Client: The target is Proteasome assembly chaperone 3, from Unionidae: MAAPKDLCDLSPSSFPVKNNRIAVEVNSHKTELVCCKFEDRIFCIVTQYQKLGMLVDVTRENVLEETDTATPSYSTRVLLGKDEPMTHVLAKTLVSKLDVHKPIILAMALKDTAPSSVKKLAEYLTQLVST

The starting antibody Fv, numbered sequentially along each chain, is: VH: EVQLQESGPSLVKPSQTLSLTCSVTGDSITLDHFSWIRKFPGNKLEYMGYITLGGRIYYHPSLKSRISITRDTSKNQYYLQLNSVTTEDTATYYCASDDGEVWGAGTTVTVSS VL: DIVLTQSPATLSVTPGDSVSLSCRASQSVEYDLHWYQQKSHESPRLLIKYVFYSMSGIPSRFSGSGSGTDFTLSINSVETEDFGMYFCQQSYRGPLTFGGGTKLEIK

In silico complex, binder last:
């Protein structure tokens, strides 16, 4: 399953969905973040290469939830790109501060994977999703 | 930089309620998920529960019937309430960010007659 | 609940030695395994997230490995400042749990 190819290059305004984006610089790396909220999922892009990079499906494992007994956890599945341990770690780190119930499709292309940098990107992504 | 500091009584009698406050200071930072953790004599750690940025709360199942975690965002304070304590609740209590990157100094609470 | 079993309970070493600390999970936690250090009279300090993702400012002599159920924290050339307690913690499934700890002490 491939992501819509025009989400990285263009901002399609014809979608009946709220679409937020920002451009920031973290540790001297220009980064673009995009959030497209759909009824059934959230599509996020975090890129330092001006392309989609890896696609990761991130699902909260809270189907058995009682809000006062179960800690939410995340399951990650690589949809496109190399399936390496670091891919899953970066995806989980980027979404770690999000408090959403919808599944997330995350496109990420990072040059800088230092923990402090990725944490800062996670903060920006959280702000973007919350808008 | 963000700092966490626990406060509350150091001695509580059995059957009473233990109430602790975690105060957040520092210039800027938006808190992550916020947690209460305790360390028993003998170096055993227990994750008691946490509150998410959106206000959703999770408790350790063994504590669910007697624990309460709340917050006051206007004061940058987070609270732990543990009802009906016994001597087995004697521990050092910490508050922490959910990802474990920031911890308070800890406060030792003894439960004894 | 996922039980994390750390071994050995105590590890006595001379500064300069290289050591490995084990953490074994009762069921797979994939890569959702984290390592903390706690020195005497200090709060816990996060060393490594997700098995191998070292936090900023952590000396390179610390490294992690493993996946699933078997995990190792390695310390190359232990320094005097490294003595203390080491805990693993899983975030794969609630409730979040810690291992029983390994005490690293001077021989």

Consultant: All structures and binding effects here come from computation rather than measurement.

Client: What is the verdict on VH G to K at position 54, VL Y to W at 31 and VL D to V at 32?

Consultant: Predicted to be detrimental. K54 still hydrogen bonds to target D99, and W31 shifts from target P85 to H88. V32 gives up the salt bridge to target K92, a plausible cost, though not tested alone.

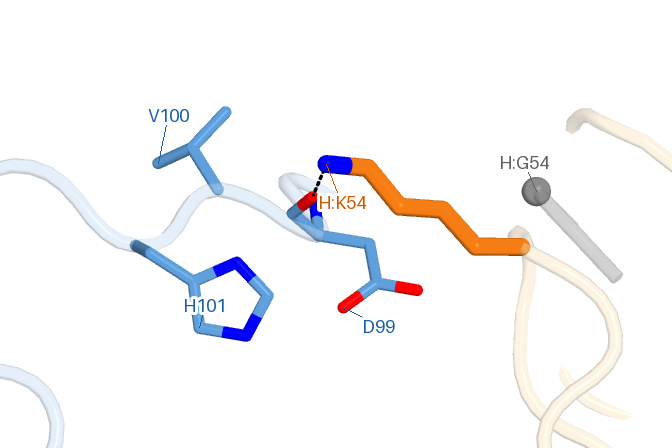
VH G to K at 54 beside target D99, V100 and H101, with the old side chain gray, the new orange and target residues blue. In every panel, a dashed line is a polar contact in that particular model; the text goes by what most predictions agree on, which may be fewer bonds.

Client: Could VH I to L at position 29 boost binding?

Consultant: No, predicted binding stays level. Neither side chain makes lasting contact with the target.

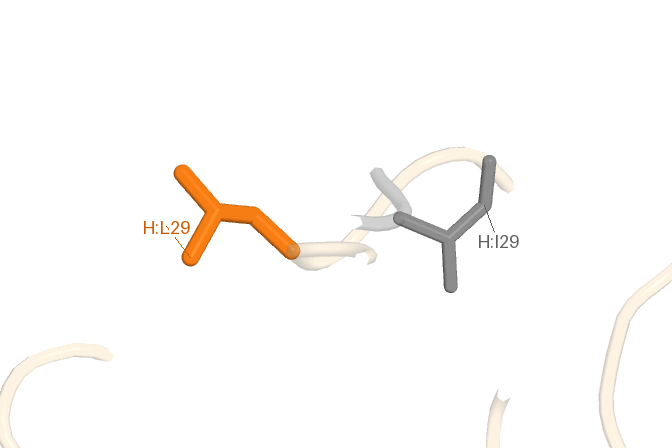
VH I to L at 29, with the old binder overlaid on the new pose and no target residue near enough to draw.

Client: Which way does binding move with VL F to Q at position 52?

Consultant: Sharply downward, in the prediction. The CDR-L2 ring lies against target P85, M86 and V89, whereas glutamine only grazes M86. A polar amide probably suits this hydrophobic helix face poorly.

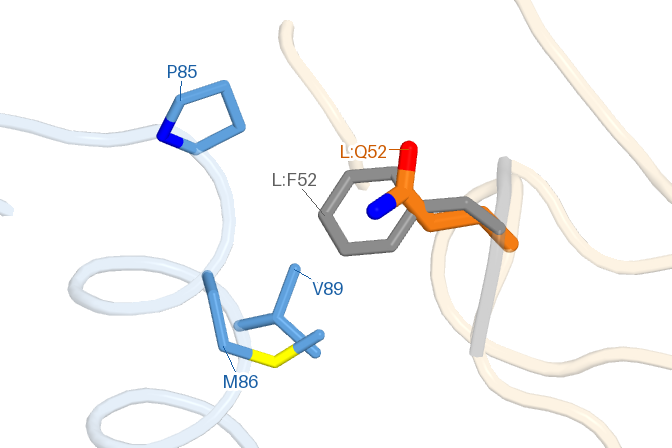
VL F to Q at 52, with target P85, M86 and V89.

Client: Your verdict on VL Y to W at position 50?

Consultant: Detrimental, as modelled. Tryptophan keeps target V89 and K92 and adds T93, but VH G54 loses its hydrogen bond to target D99. The bulkier ring may shift the binder's seating.

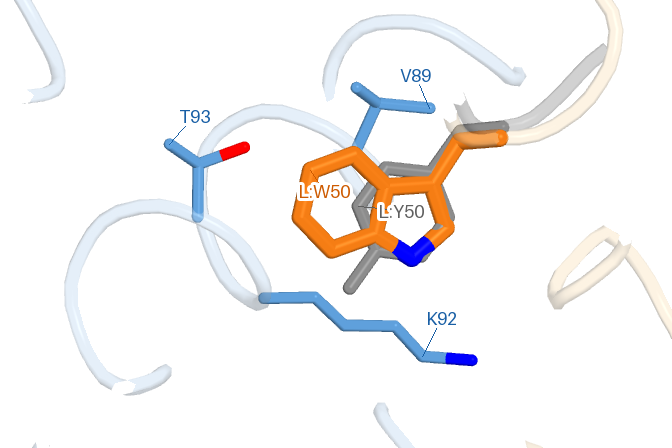
VL Y to W at 50, with target V89, K92 and T93.

Client: Could VH Y to N at position 59 strengthen binding?

Consultant: No, it is expected to hold steady. Tyrosine merely brushes target D68 and T69, and asparagine brushes T69, so little is at stake.

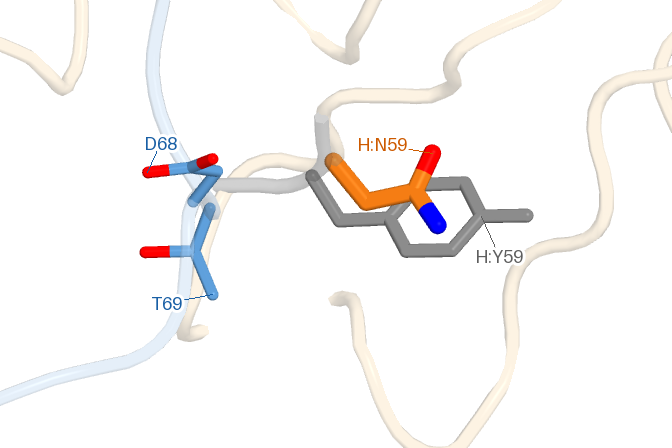
VH Y to N at 59, with target D68 and T69.

Client: What direction does the variant with VL Y to R at position 92 take?

Consultant: Upward: predicted binding improves. This CDR-L3 arginine keeps the backbone hydrogen bond to target S73, adding a salt bridge to E61 and a hydrogen bond to the Y74 backbone. These apparently outweigh repulsion from target K92. This variant becomes the template, the design that further substitutions build on.

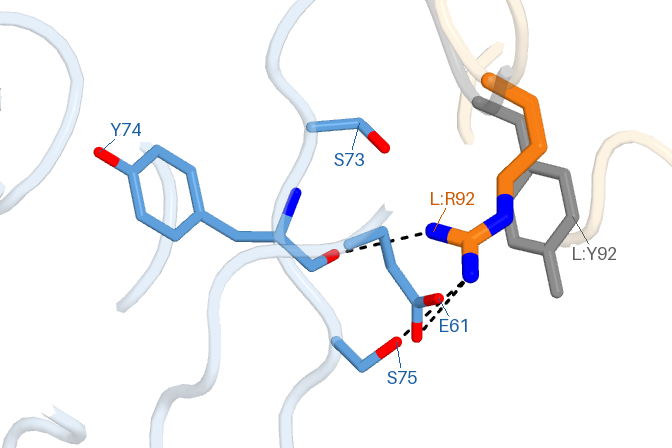
VL Y to R at 92, with target E61, S73, Y74 and S75.

Client: And the verdict on VH Y to L at position 58?

Consultant: Computed to be neutral. Leucine retains target A70 but loses T71, P72 and the hydrogen bond to R60. The contacts don't explain why that costs so little.

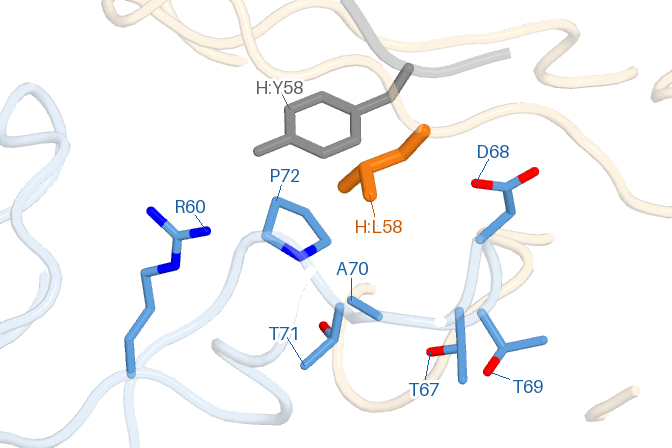
VH Y to L at 58, with target R60 and T67 through P72.

Client: Could VL G to F at position 94 help?

Consultant: No, modelled binding stays level. Glycine skims target T71, while the ring settles against T69. However, VH K64 loses T69 and VH Y58 loses P72, perhaps cancelling the gain.

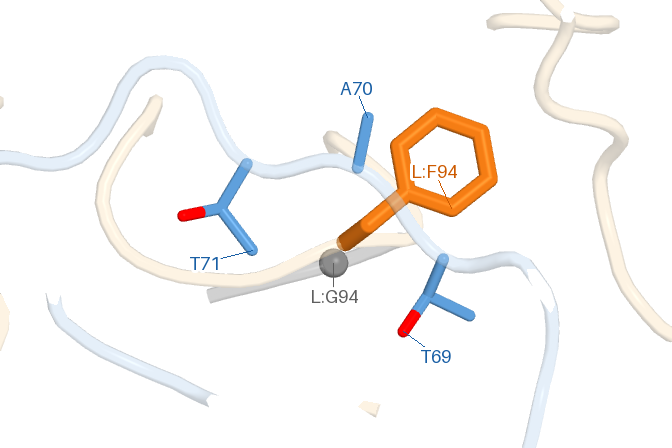
VL G to F at 94, with target T69, A70 and T71.

Client: Which way for VH D to S at position 32, VH Y to I at 50 and VL F to L at 52?

Consultant: No shift is predicted. S32 loses the salt bridge to target K97, I50 keeps T71 but not P72, and L52 keeps M86 and V89 but not P85. New hydrogen bonds to target L98 and D99 may compensate. Unlike glutamine, leucine preserves some hydrophobic cover.

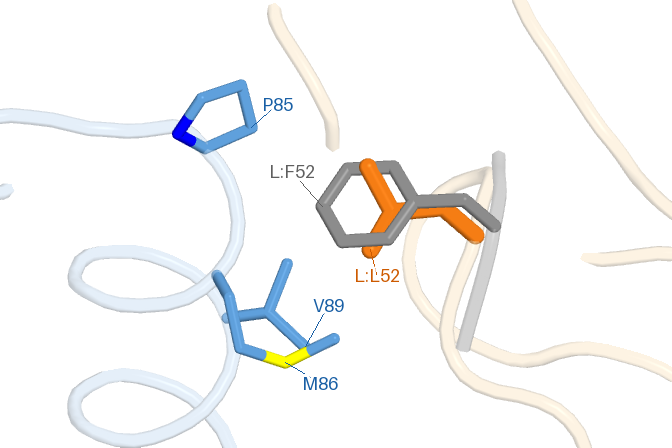
VL F to L at 52, with target P85, M86 and V89.

Client: Your verdict on VH F to W at position 34, T to N at 52 and G to Y at 54, with VL Y to W at 53?

Consultant: Beneficial, by prediction, making this the template. W34 stays off the target, and N52 preserves the hydrogen bond to target D99. Y54 fills space glycine left empty, hydrogen bonding to target S130 and the L98 backbone. W53 extends tyrosine's hold on target M86, V89 and P115 to L90, T93 and V118. Both new rings plausibly help, but neither is isolated.

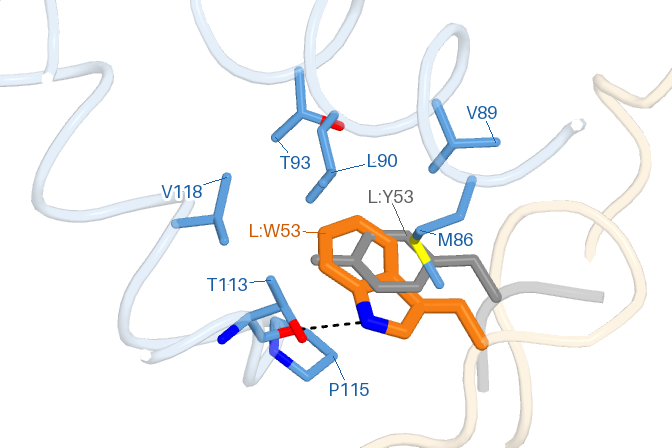
VL Y to W at 53, with target M86, V89, L90, T93, T113, P115 and V118.

Client: Could VH Y to F at position 58 and Y to R at 59, with VL S to G at 54 and R to N at 92, boost binding?

Consultant: No, they are expected to reduce it. R59 gains a salt bridge to target D68, and VL position 54 remains peripheral. But F58 lacks the hydroxyl that bonded to target R60 and D99, and N92 forfeits the E61 salt bridge. That last loss is a reasonable suspect, given arginine's earlier benefit.

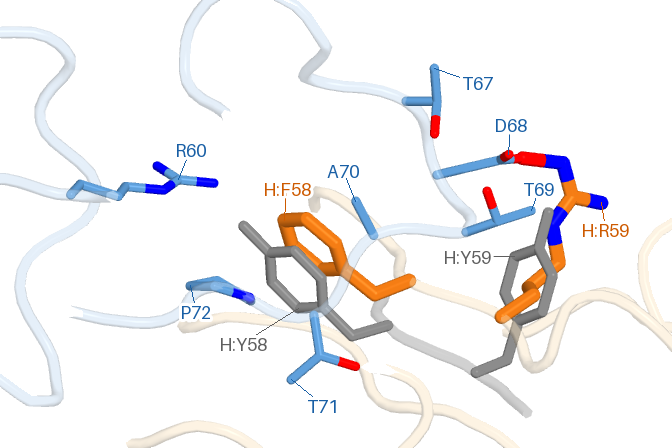
VH Y to F at 58 and Y to R at 59, with target R60 and T67 through P72.

Client: What direction for VH R to F at position 56, VH Y to H at 59 and VL L to K at 96?

Consultant: Neither, as computed. F56 removes a positive charge near target R60 but makes no stable contact. H59 grazes target D68 and T69, and K96 meets T71 as leucine did. Relieved repulsion may offset losses elsewhere, including VH D32's salt bridge to target K119.

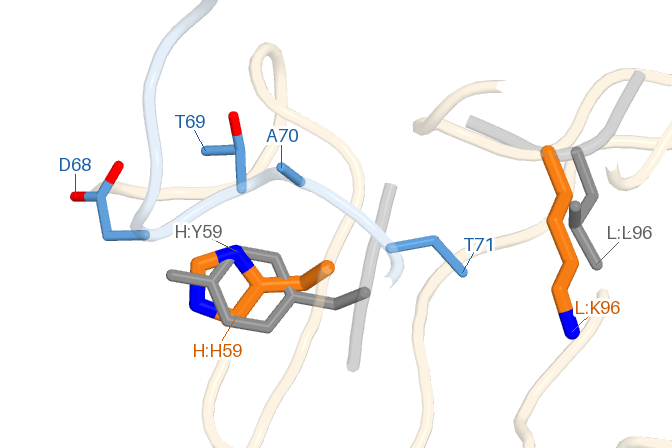
VH Y to H at 59 and VL L to K at 96, with target D68 through T71.

Client: The verdict on VL D to E at position 32?

Consultant: Predicted neutral. Either acid forms the salt bridge to target K92, so charge seems to matter more than length.

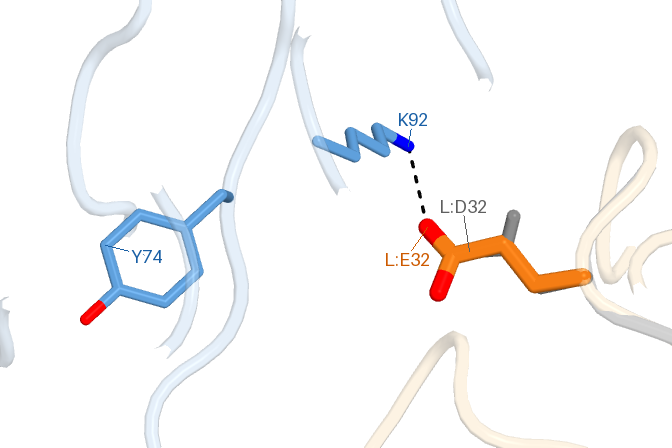
VL D to E at 32, with target Y74 and K92.

Client: Could VH L to G at position 31, H to N at 33 and Y to H at 54 improve binding?

Consultant: Yes, the prediction improves, and this becomes the template. Position 31 stays marginal, and N33 has less contact with target K97 than histidine did. H54 gives up target D99 and S130 but hydrogen bonds to the K97 backbone as well as that of L98. This fit may help, though the three substitutions share the credit.

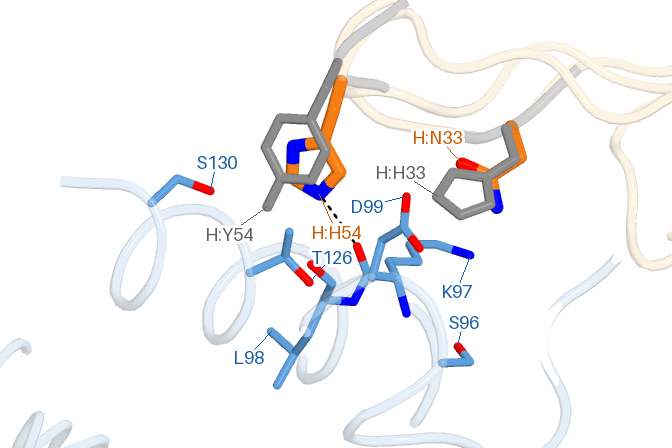
VH Y to H at 54 and H to N at 33, with target S96 through D99, T126 and S130.

Client: Which way with VL E to D at position 30?

Consultant: Modelled binding is essentially unchanged. The shorter acid loses the salt bridge to target K92, perhaps tolerably because VL D32 also pairs with that lysine.

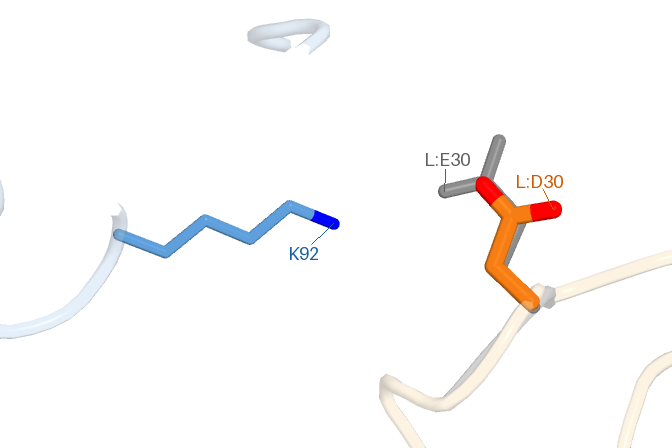
VL E to D at 30, with target K92.

Client: Your verdict on VH G to E at position 31 and Y to W at 58, with VL Y to F at 31 and Y to W at 50?

Consultant: Strongly detrimental, in the prediction. E31 puts negative charge beside target E123, W58 loses target T71, P72 and D99, and F31 loosens from P85. W50 adds contact with target K92 but was unfavorable alone. VH H54 also loses its hydrogen bonds to the target backbone, so the damage may have several sources.

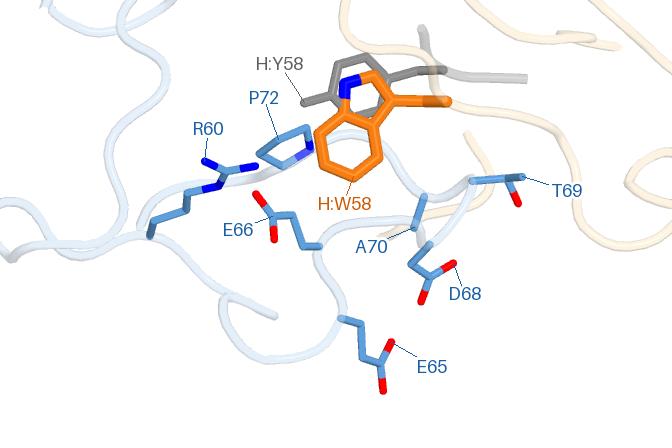
VH Y to W at 58, with target R60, E65, E66, D68, T69, A70 and P72.

Client: Could VH R to N at position 56 and Y to H at 58, with VL F to L at 52, boost binding?

Consultant: No, predicted binding falls. N56 avoids repulsion from target R60 but trades the D99 salt bridge for a hydrogen bond. H58 retains only target P72, and L52 scarcely reaches P85 and M86. Each position tolerated a change earlier, so the losses may be cumulative.

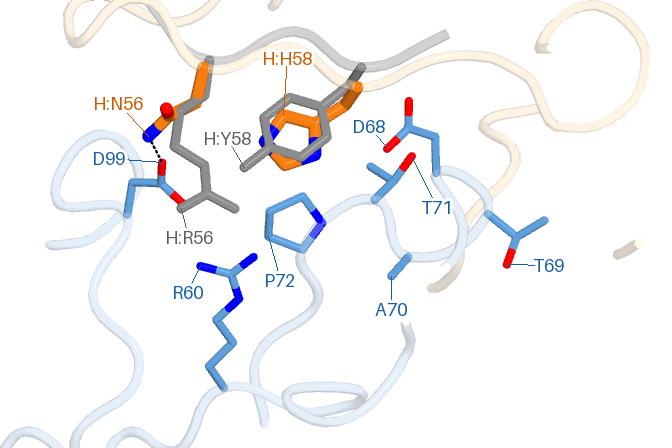
VH Y to H at 58 and R to N at 56, with target R60, D68 through P72 and D99.

Client: Which design comes out best?

Consultant: The standing template, with VH G31, N33, W34, N52 and H54 plus VL W53 and R92. It is predicted to bind far better than the start, with a confidently modelled interface: VH: EVQLQESGPSLVKPSQTLSLTCSVTGDSITGDNWSWIRKFPGNKLEYMGYINLHGRIYYHPSLKSRISITRDTSKNQYYLQLNSVTTEDTATYYCASDDGEVWGAGTTVTVSS VL: DIVLTQSPATLSVTPGDSVSLSCRASQSVEYDLHWYQQKSHESPRLLIKYVFWSMSGIPSRFSGSGSGTDFTLSINSVETEDFGMYFCQQSRRGPLTFGGGTKLEIK

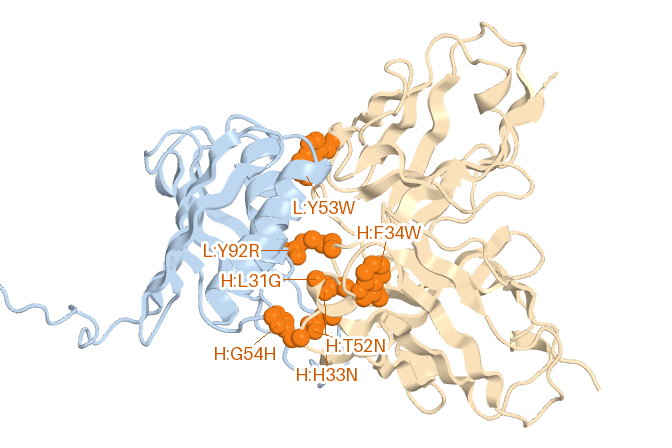
The final complex, with the target pale blue, the binder pale orange and side chains that differ from the start as orange spheres.

Client: What does this target want from a binder?

Consultant: The predictions favor hydrophobic cover over the target surface around P85, M86, V89 and P115, with phenylalanine at VL 52 and tyrosine at VL 50. Tryptophan at VL 53 and histidine at VH 54, which bonds to the target backbone at K97 and L98, each belong to a beneficial combination.

They also favor complementary charge. Arginine at VL 92, facing target E61, is the clearest single gain. An acid at VL 32 meets target K92, while acids at VH 32, 99 and 101 meet target K119. VH N52, R56 and Y58 surround target D99, and Y58 also covers the target's T69 to P72 loop, though leucine is tolerated there.

The predictions argue against glutamine at VL 52 and tryptophan at VL 50. Less certainly, they discourage another acid near target E123, dropping the charge at VL 32 or 92, and weakening VH 56, VH 58 and VL 52 together.